# Fitting a helical minibinder to a lytic transglycosylase domain

A binder for this site has to cover a greasy patch spread across several helices while also accommodating the glutamates, lysines and arginine around it. The target was a lytic transglycosylase domain-containing protein from a Nitrospirota bacterium, and the design was a 72-residue minibinder. All structures and binding effects described here were computed, not measured.

Target sequence: MEAYAIAEAVYAAVEENPDLNGFVILCLMKTESNYDRKAISHKGYSGLMQTPGMSGYIDLDVRWGVRILKEKLELANYDLKKAIALYKGGNNRLARKQAEEFMRRWRKVSREMI

Starting binder: MSKKKKKKRRKELEKLKRVFRKLNRFVRRRLKSISKSKSSAAKAIKRILKIWLFLTFFLFMYVLDLLDELDD

Predicted starting complex, target first:
């Protein structure tokens, strides 16, 4: 299990991008790959954060996905739900439904943990 | 798995969930207490604590998955 390496990579990504929430990154990563470094979608997205490709190195793949998330947050004026929809597929019904499901899970986890 | 074993496993997972929650909150409090310090020692401690923060959250989510599997 690469839990420590993932936690370290998230720390590094948040230090590089201090406006991002590391718990959000972990929750997104969970919904994208269930922490499977080798996950590949039928559309060719791969890795921990389901980026358009993957290096196979945890730190680089997390950094890549976080950069994409930051871009989506900026496009969404830091509205998290909208940013997650953009991350998952953009402005379409499936992406919006997935973002609603992410928000429900995020709110539950943050209430119970944080 | 029998009802008795399933109930015992659930109780164990709920306890583990509470442990990770308490650890996460403890780490958050320690980070807050040193948040204004800029010494090199404080920076090293902050790094370790932040990594532990994310690790305990990761483990908490893993326990949630196990609880969900038990309900199925």
């Amino acid at each position: 299990m690469e839990a420590y390496a993932i936690a370290e990579a998230v720390y590094a990504a948040v230090e590089e991008n201090p406006d991002l929430n590391g718990f959000v990154i972990l929750c997104l990563m969970k919904t994208e790959s269930n922490y499977d470094r080798k996950a590949i979608s039928h559309k060719g997205y791969s890795g921990l954060m389901q980026t358009p490709g993957m290096s196979g190195y945890i730190d680089l793949d997390v950094r890549w996905g976080v950069r994409i998330l930051k871009e989506k947050l900026e496009l969404a004026n830091y509205d998290l739900k909208k940013a997650i929809a953009l991350y998952k597929g953009g402005n379409n019904r499936l992406a919006r439904k997935q973002a609603e499901e992410f928000m429900r899970r995020w709110r539950k986890v943050s209430r119970e943990m944080i | 798995m029998s009802k008795k074993k399933k109930k015992k496993r659930r109780k164990e997972l709920e306890k583990l969930k509470r442990v990770f929650r308490k650890l996460n909150r403890f780490v958050r409090r320690r980070l807050k207490s040193i948040s204004k310090s800029k010494s090199s020692a404080a920076k090293a401690i902050k790094r370790i604590l932040k990594i532990w923060l994310f690790l305990t959250f990761f483990l908490f989510m893993y326990v949630l998955d196990l609880l969900d599997e038990l309900d199925d």

Each trial altered the template, meaning the best design up to that point.

## The first helix and the middle of the second

Trial 1 made p.Phe20Glu in the binder's first helix, where the phenylalanine only grazed target Met113. The change appeared to leave predicted affinity lower. Glutamate grazed the same residue and binder Phe58 gained target Leu26, so the contacts did not explain the loss.

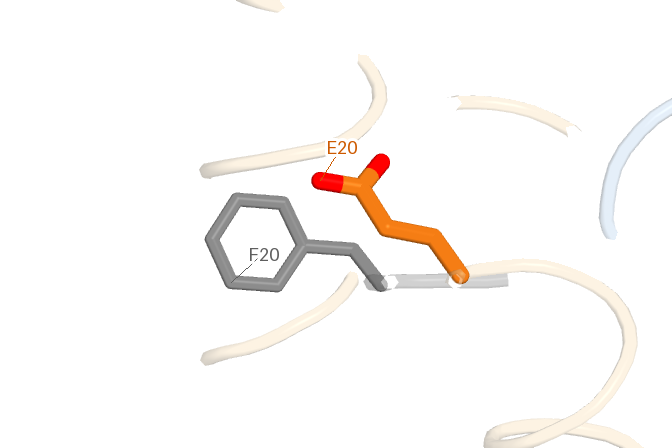
The p.Phe20Glu site, with the old side chain gray and the new one orange; target residues, blue in close-ups, are too distant to appear here. Only one of the repeated predictions is pictured each time, with dashes for its possible hydrogen bonds; the text counts only contacts that most of the models share.

Trial 2 introduced p.Phe54Met in the second helix, where the ring lay against target Ala7, Val10, Tyr11, Gly22, Phe23 and Leu26. In modelled binding, this made the binder inferior to the template. Methionine kept those partners except Tyr11, and its flexible chain may have filled the hydrophobic pocket less firmly.

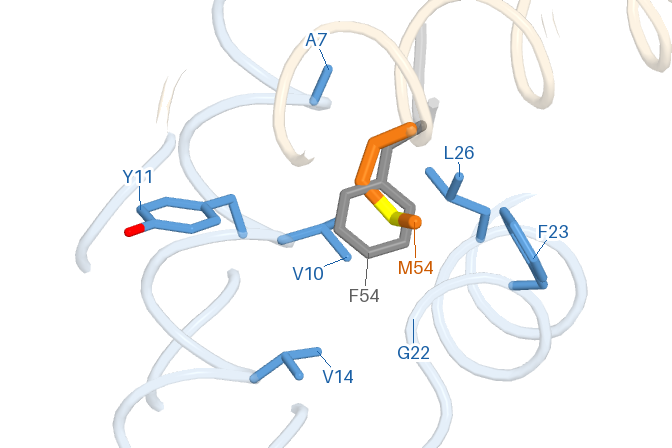
The p.Phe54Met change among target Ala7, Val10, Tyr11, Phe23 and Leu26.

Trial 3 combined p.Arg25Val + p.Phe54Ile + p.Phe57Val. Binder Arg25 had skimmed the target's C-terminal end, Phe54 had filled its pocket, and Phe57 had rested on target Phe23, Leu26, Val109, Met113 and Ile114. The set was predicted to be unfavorable for binding. The binder shifted, leaving Ile54 on target Tyr4 and Ala7, Val57 on target Ala7 and Leu26, and Val25 without a steady partner. Shrinking both central rings together probably unseated the helix.

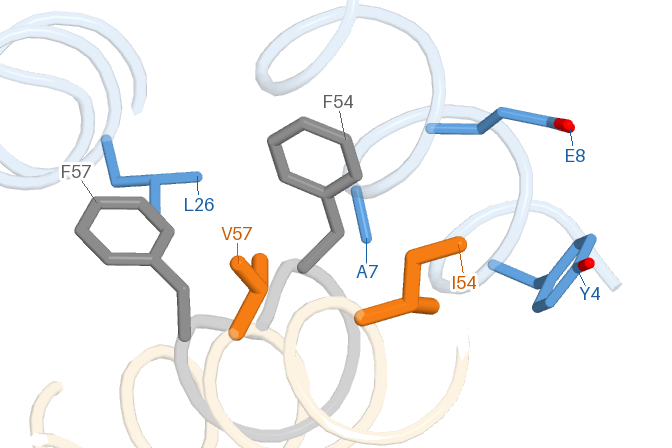
The p.Phe54Ile + p.Phe57Val changes near target Tyr4, Ala7, Glu8 and Leu26, with the old binder overlaid on the new pose.

## Along the second helix

Trial 4 placed p.Leu64Pro where the leucine had lightly brushed target Val109 and Glu112. Predicted affinity came out far lower. Proline had no lasting contact, and packing was lost as far away as binder Asn24 and Leu55. Because proline cannot donate a backbone hydrogen bond, it likely disturbed the helix itself.

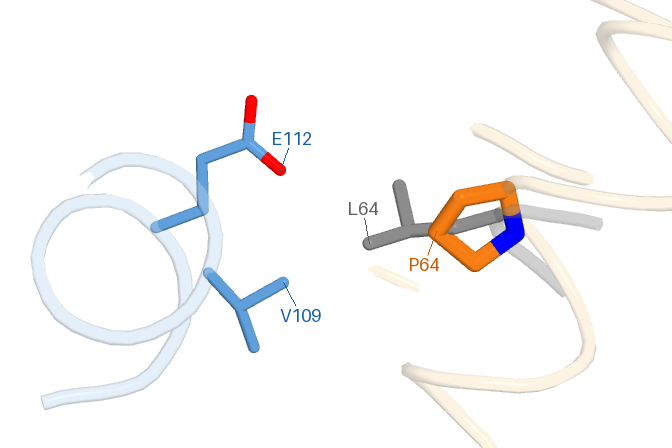
The p.Leu64Pro change beside target Val109 and Glu112.

Trial 5 joined p.Arg47Thr + p.Phe57Leu + p.Phe58Ala. Binder Arg47 had formed a salt bridge with target Glu8 and leaned on Tyr11, Phe57 had spanned the central patch, and Phe58 had covered target Met1, Ala3, Ile6 and Tyr35. The result was computed to be far inferior to the template. Thr47 hydrogen-bonded to target Tyr11 but gave up the salt bridge, Leu57 fell short of target Val109 and Ile114, and Ala58 held nothing steadily. Lost hydrophobic burial was a plausible cause, though no change was isolated.

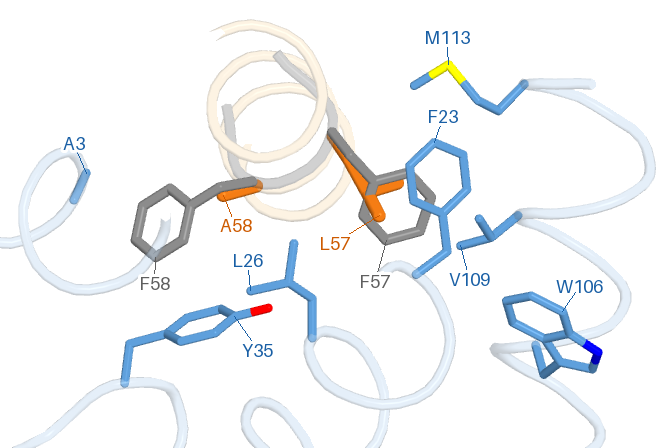
The p.Phe57Leu + p.Phe58Ala changes facing target Ala3, Phe23, Leu26, Tyr35 and Met113.

Trial 6 tested p.Phe20Leu + p.Met61Phe + p.Asp65Asn. Binder Phe20 had grazed target Met113, Met61 had contacted target Leu26, Cys27, Tyr35 and Val109, and Asp65 had paired with target Lys30. The combination was about neutral for predicted binding, and the template stayed. Leu20 had no steady partner, Phe61 met target Cys27, Lys30, Arg105 and Val109, and Asn65 traded the salt bridge for a hydrogen bond to target Arg105. Gains and losses may have cancelled.

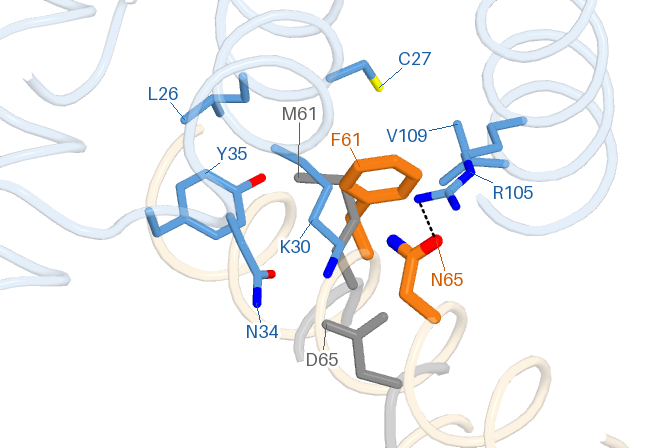
The p.Met61Phe + p.Asp65Asn changes near target Cys27, Lys30, Arg105 and Val109.

Trial 7 made p.Phe58Ile, replacing the ring over target Met1, Ala3, Ile6 and Tyr35. This seemed to leave computed affinity higher, and the variant became the template. Isoleucine released target Met1 but added Ala7 and Leu26, while binder Met61 moved from target Leu26 to Lys30. A compact, branched side chain apparently sat better between the target's helices.

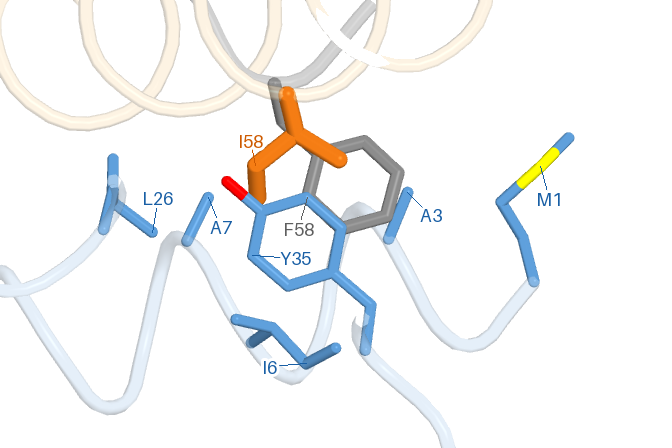
The p.Phe58Ile change among target Ala3, Ile6, Ala7, Leu26 and Tyr35.

Trial 8 introduced p.Ile51Tyr, where isoleucine had nestled among target Tyr4, Ala7, Glu8 and Tyr11. In predicted binding, the variant was far inferior to the template. Tyrosine retained only Tyr4 and Ala7, and binder Leu55 also lost target Tyr4. The long ring was probably a poor match for that space.

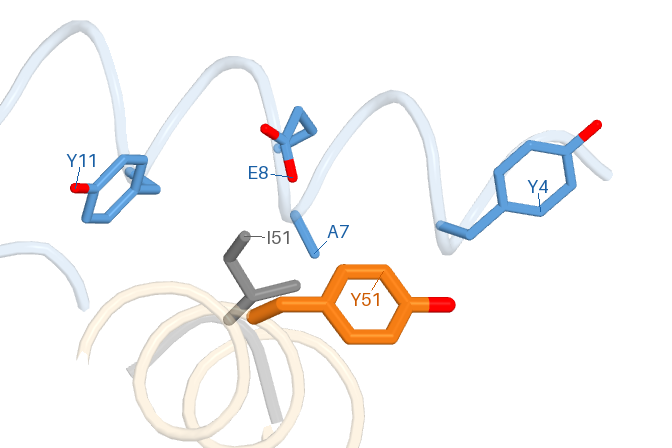
The p.Ile51Tyr change beside target Tyr4, Ala7, Glu8 and Tyr11.

## The central pocket and its flanks

Trial 9 combined p.Arg28Lys + p.Phe54Ala + p.Phe60Lys. Binder Arg28 had touched target Ile114, Phe54 had occupied its pocket, and Phe60 had lain across target Val109, Glu112 and Met113. Together the changes were unfavorable for modelled binding. Lys28 only skimmed target Ile114, Ala54 reached only target Ala7, and Lys60 lay against target Met113 and hydrogen-bonded to its backbone. The largely emptied pocket was a likely contributor.

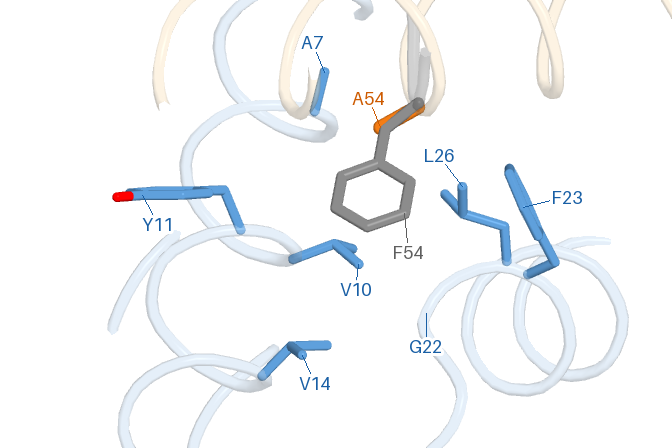
The p.Phe54Ala change among target Ala7, Val10, Tyr11, Phe23 and Leu26.

Trial 10 made p.Leu55Val + p.Phe60Ile + p.Asp72Gln. Binder Leu55 had contacted target Ala3 and Tyr4, Phe60 had covered target Val109, Glu112 and Met113, and the terminal Asp72 had no steady partner. Predicted affinity rose, and all three changes entered the template. Val55 kept the same partners, Ile60 kept only target Met113, and Gln72 remained free. Binder Trp52 gained target Tyr4 and binder Phe57 gained target Trp106, although other contacts lapsed, including the salt bridge from binder Lys50 to target Glu15. Smaller flanking side chains may have let the helix settle more comfortably.

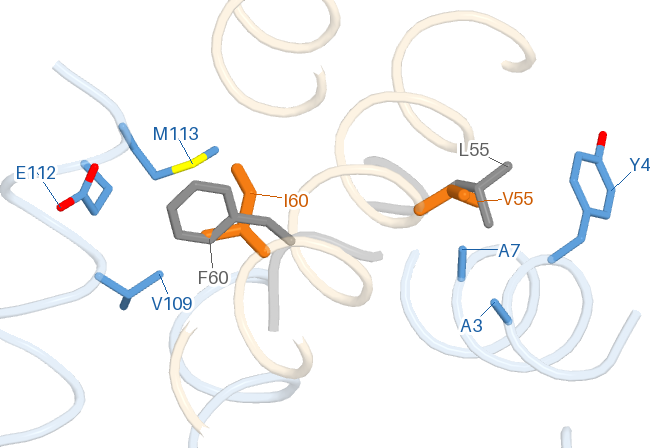
The p.Leu55Val + p.Phe60Ile changes near target Ala3, Tyr4, Val109, Glu112 and Met113.

Trial 11 tested p.Glu69Asp near the end of the second helix, where glutamate made no lasting target contact. The binder was predicted to be roughly on par with the template, which was retained. Aspartate found no partner either, and keeping the same charge away from the interface presumably altered little.

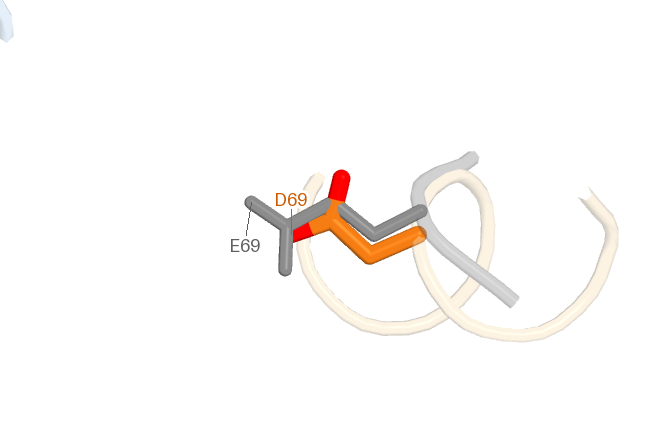
The p.Glu69Asp change, with no target residue near enough to draw.

Trial 12 joined p.Phe54Leu + p.Met61Ile + p.Tyr62Thr. Binder Phe54 had still filled its pocket, Met61 had touched target Cys27, Lys30 and Val109, and Tyr62 had leaned on target Tyr35. The set was favorable for computed binding and was carried forward. Leu54 preserved all of the ring's partners, unlike methionine, isoleucine or alanine before it. Ile61 added target Tyr35 and Arg105, Thr62 only brushed the surface, and binder Ile58 regained target Met1. Full pocket coverage with broader packing at position 61 could explain the gain, but the credit belonged to the group.

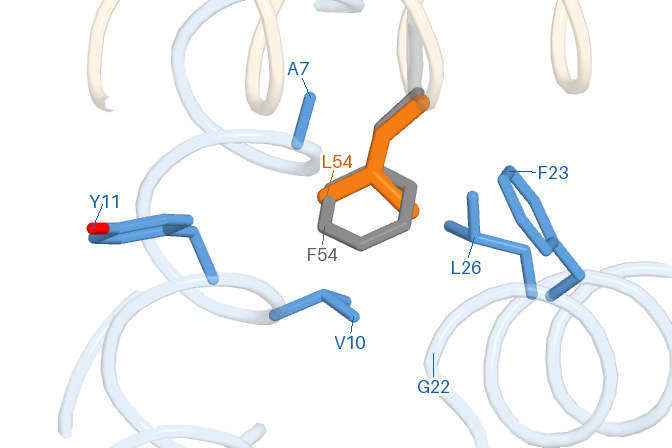
The p.Phe54Leu change among target Ala7, Val10, Tyr11, Gly22, Phe23 and Leu26.

## The patch around target Phe23 and Met113

Trial 13 introduced p.Asn24Val + p.Arg47Trp + p.Phe57Leu. Binder Asn24 had touched target Met113, Arg47 had engaged target Glu8 and Tyr11, and Phe57 had by then reached target Phe23, Leu26, Cys27, Trp106, Val109 and Met113. Modelled affinity ended up far lower. Val24 kept its partner, and Trp47 stayed against target Glu8 and Tyr11 without a salt bridge. Leu57 lost target Cys27, Trp106 and Val109, while binder Leu54 lost target Gly22 and Phe23. As in trial 5, the charge pair and the ring went together, so either or both could have mattered.

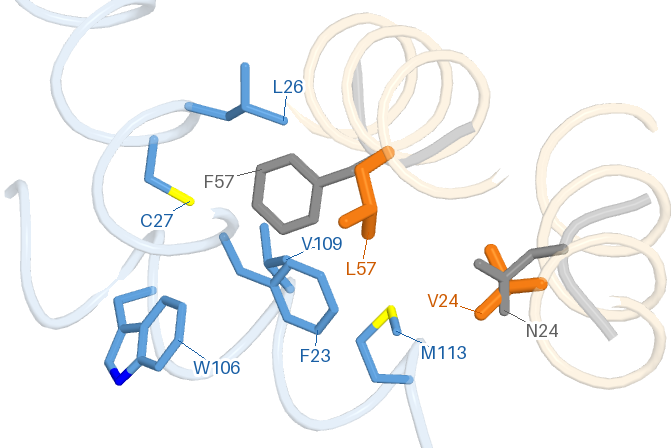
The p.Asn24Val + p.Phe57Leu changes near target Phe23, Leu26, Trp106 and Met113.

Trial 14 combined p.Ile51Trp + p.Val55Leu + p.Phe57Tyr. Binder Ile51 had sat among target Tyr4, Ala7, Glu8 and Tyr11, Val55 on target Ala3 and Tyr4, and Phe57 on its broad patch. This made the binder far inferior to the template in predicted binding. Trp51 held only target Glu8, Leu55 made merely glancing contact, and Tyr57 kept all but target Cys27. Binder Arg47 also lost its salt bridge. Together with trial 8, this suggested that large rings did not fit at position 51.

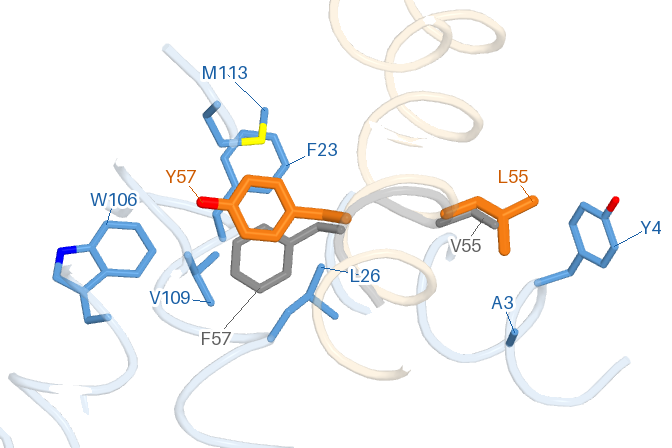
The p.Val55Leu + p.Phe57Tyr changes facing target Ala3, Tyr4, Phe23, Trp106 and Met113.

Trial 15 made p.Phe57Lys alone, replacing the ring that bridged the target helices carrying Phe23 and Trp106. The change was predicted to be unfavorable for binding. Lysine kept only target Phe23 and Met113, and binder Leu53 lost target Phe23. A slender, charged chain was probably a poor substitute on so nonpolar a surface.

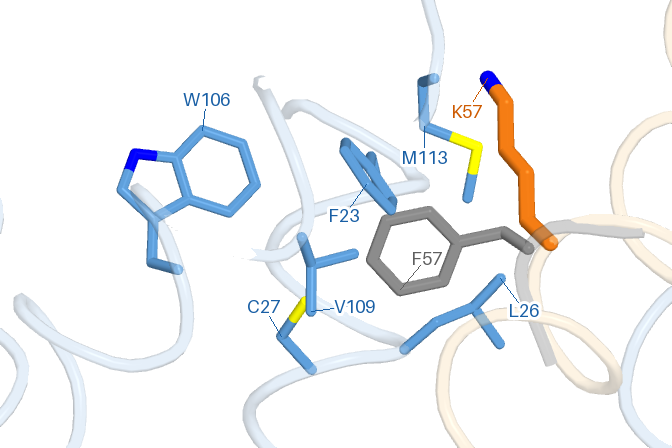
The p.Phe57Lys change among target Phe23, Leu26, Cys27, Trp106, Val109 and Met113.

## The charged rim

Trial 16 tested p.Lys17Val + p.Phe26Ser + p.Asp65Phe. Binder Lys17 had formed a salt bridge with target Glu112, and Asp65 with target Lys30 and Arg105, while Phe26 had no steady partner. The changes appeared to lower predicted affinity. Val17 scarcely reached target Glu112, Ser26 stayed free, and Phe65 lay against target Lys30, Thr31 and Arg105. Binder Asp68 picked up target Arg105 but approached the like charge of target Glu101. The new packing likely failed to repay the lost charge pairs.

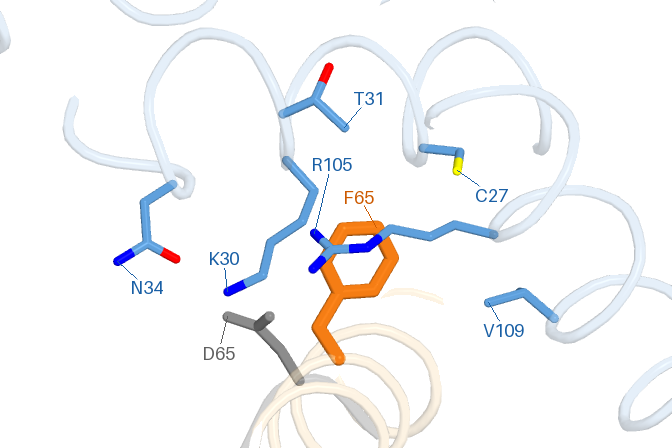
The p.Asp65Phe change beside target Lys30, Thr31 and Arg105.

Trial 17 made p.Arg21His + p.Ile51Met + p.Thr62Asn. Binder Arg21 had held target Glu112 through packing, a salt bridge and a backbone hydrogen bond, Ile51 had filled its niche, and Thr62 had brushed target Met1, Lys30 and Tyr35. The variant was computed to be inferior to the template. His21 kept only the hydrogen bond, Met51 retained isoleucine's partners, and Asn62 hydrogen-bonded to target Lys30. Binder Trp52, Leu54 and Val55 each lost some packing, which may have compounded the missing salt bridge.

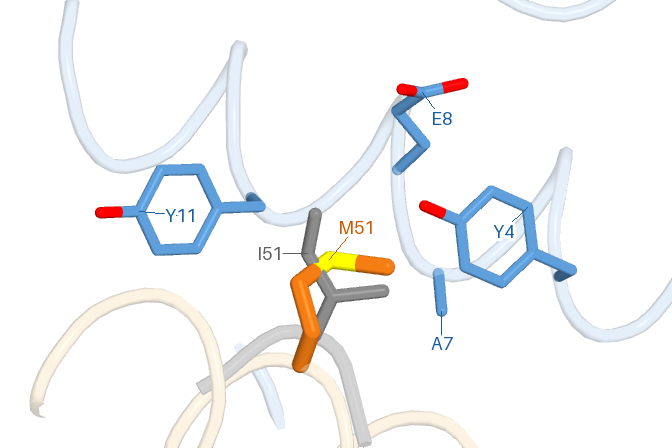
The p.Ile51Met change among target Tyr4, Ala7, Glu8 and Tyr11.

## The whole interface

The best design came from trial 12 and was predicted to bind far better than the start, with a confidently modelled interface. It carried p.Phe54Leu + p.Leu55Val + p.Phe58Ile + p.Phe60Ile + p.Met61Ile + p.Tyr62Thr + p.Asp72Gln.

Final binder: MSKKKKKKRRKELEKLKRVFRKLNRFVRRRLKSISKSKSSAAKAIKRILKIWLLVTFILIITVLDLLDELDQ

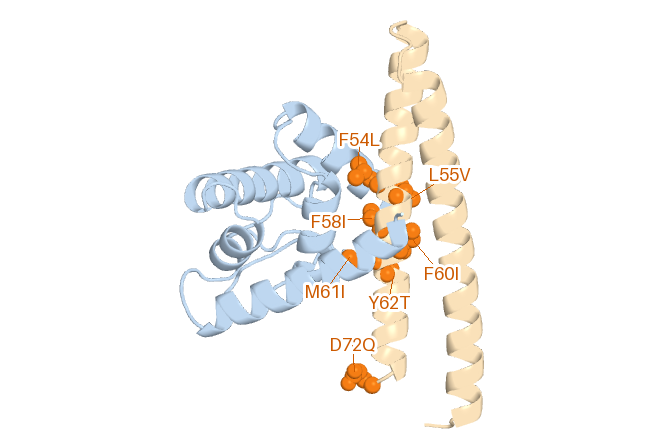
The final complex, with the target pale blue, the binder pale orange and side chains that differ from the start shown as orange spheres.

For this target, the predictions favored an unbroken helix with a closely fitted hydrophobic face at binder positions 51, 54, 57, 58 and 61. They preferred isoleucine at 51 and 58, and phenylalanine at 57, where the ring stretched from target Phe23 to Trp106 and Met113. Position 54 did best with its whole pocket covered, as leucine or phenylalanine allowed. Isoleucine at 61 and the smaller flanking Val55 and Ile60 were favored too, though only within combinations.

Around that face, the predictions favored complementary charges: binder Lys17 and Arg21 opposite target Glu112, binder Arg47 opposite target Glu8, and binder Asp65 between target Lys30 and Arg105. That evidence also came from grouped changes, one of which tolerated asparagine at 65. The predictions argued against proline within the binding helix, large rings at 51, very small side chains at 54 or 58, and a shortened or charged residue at 57.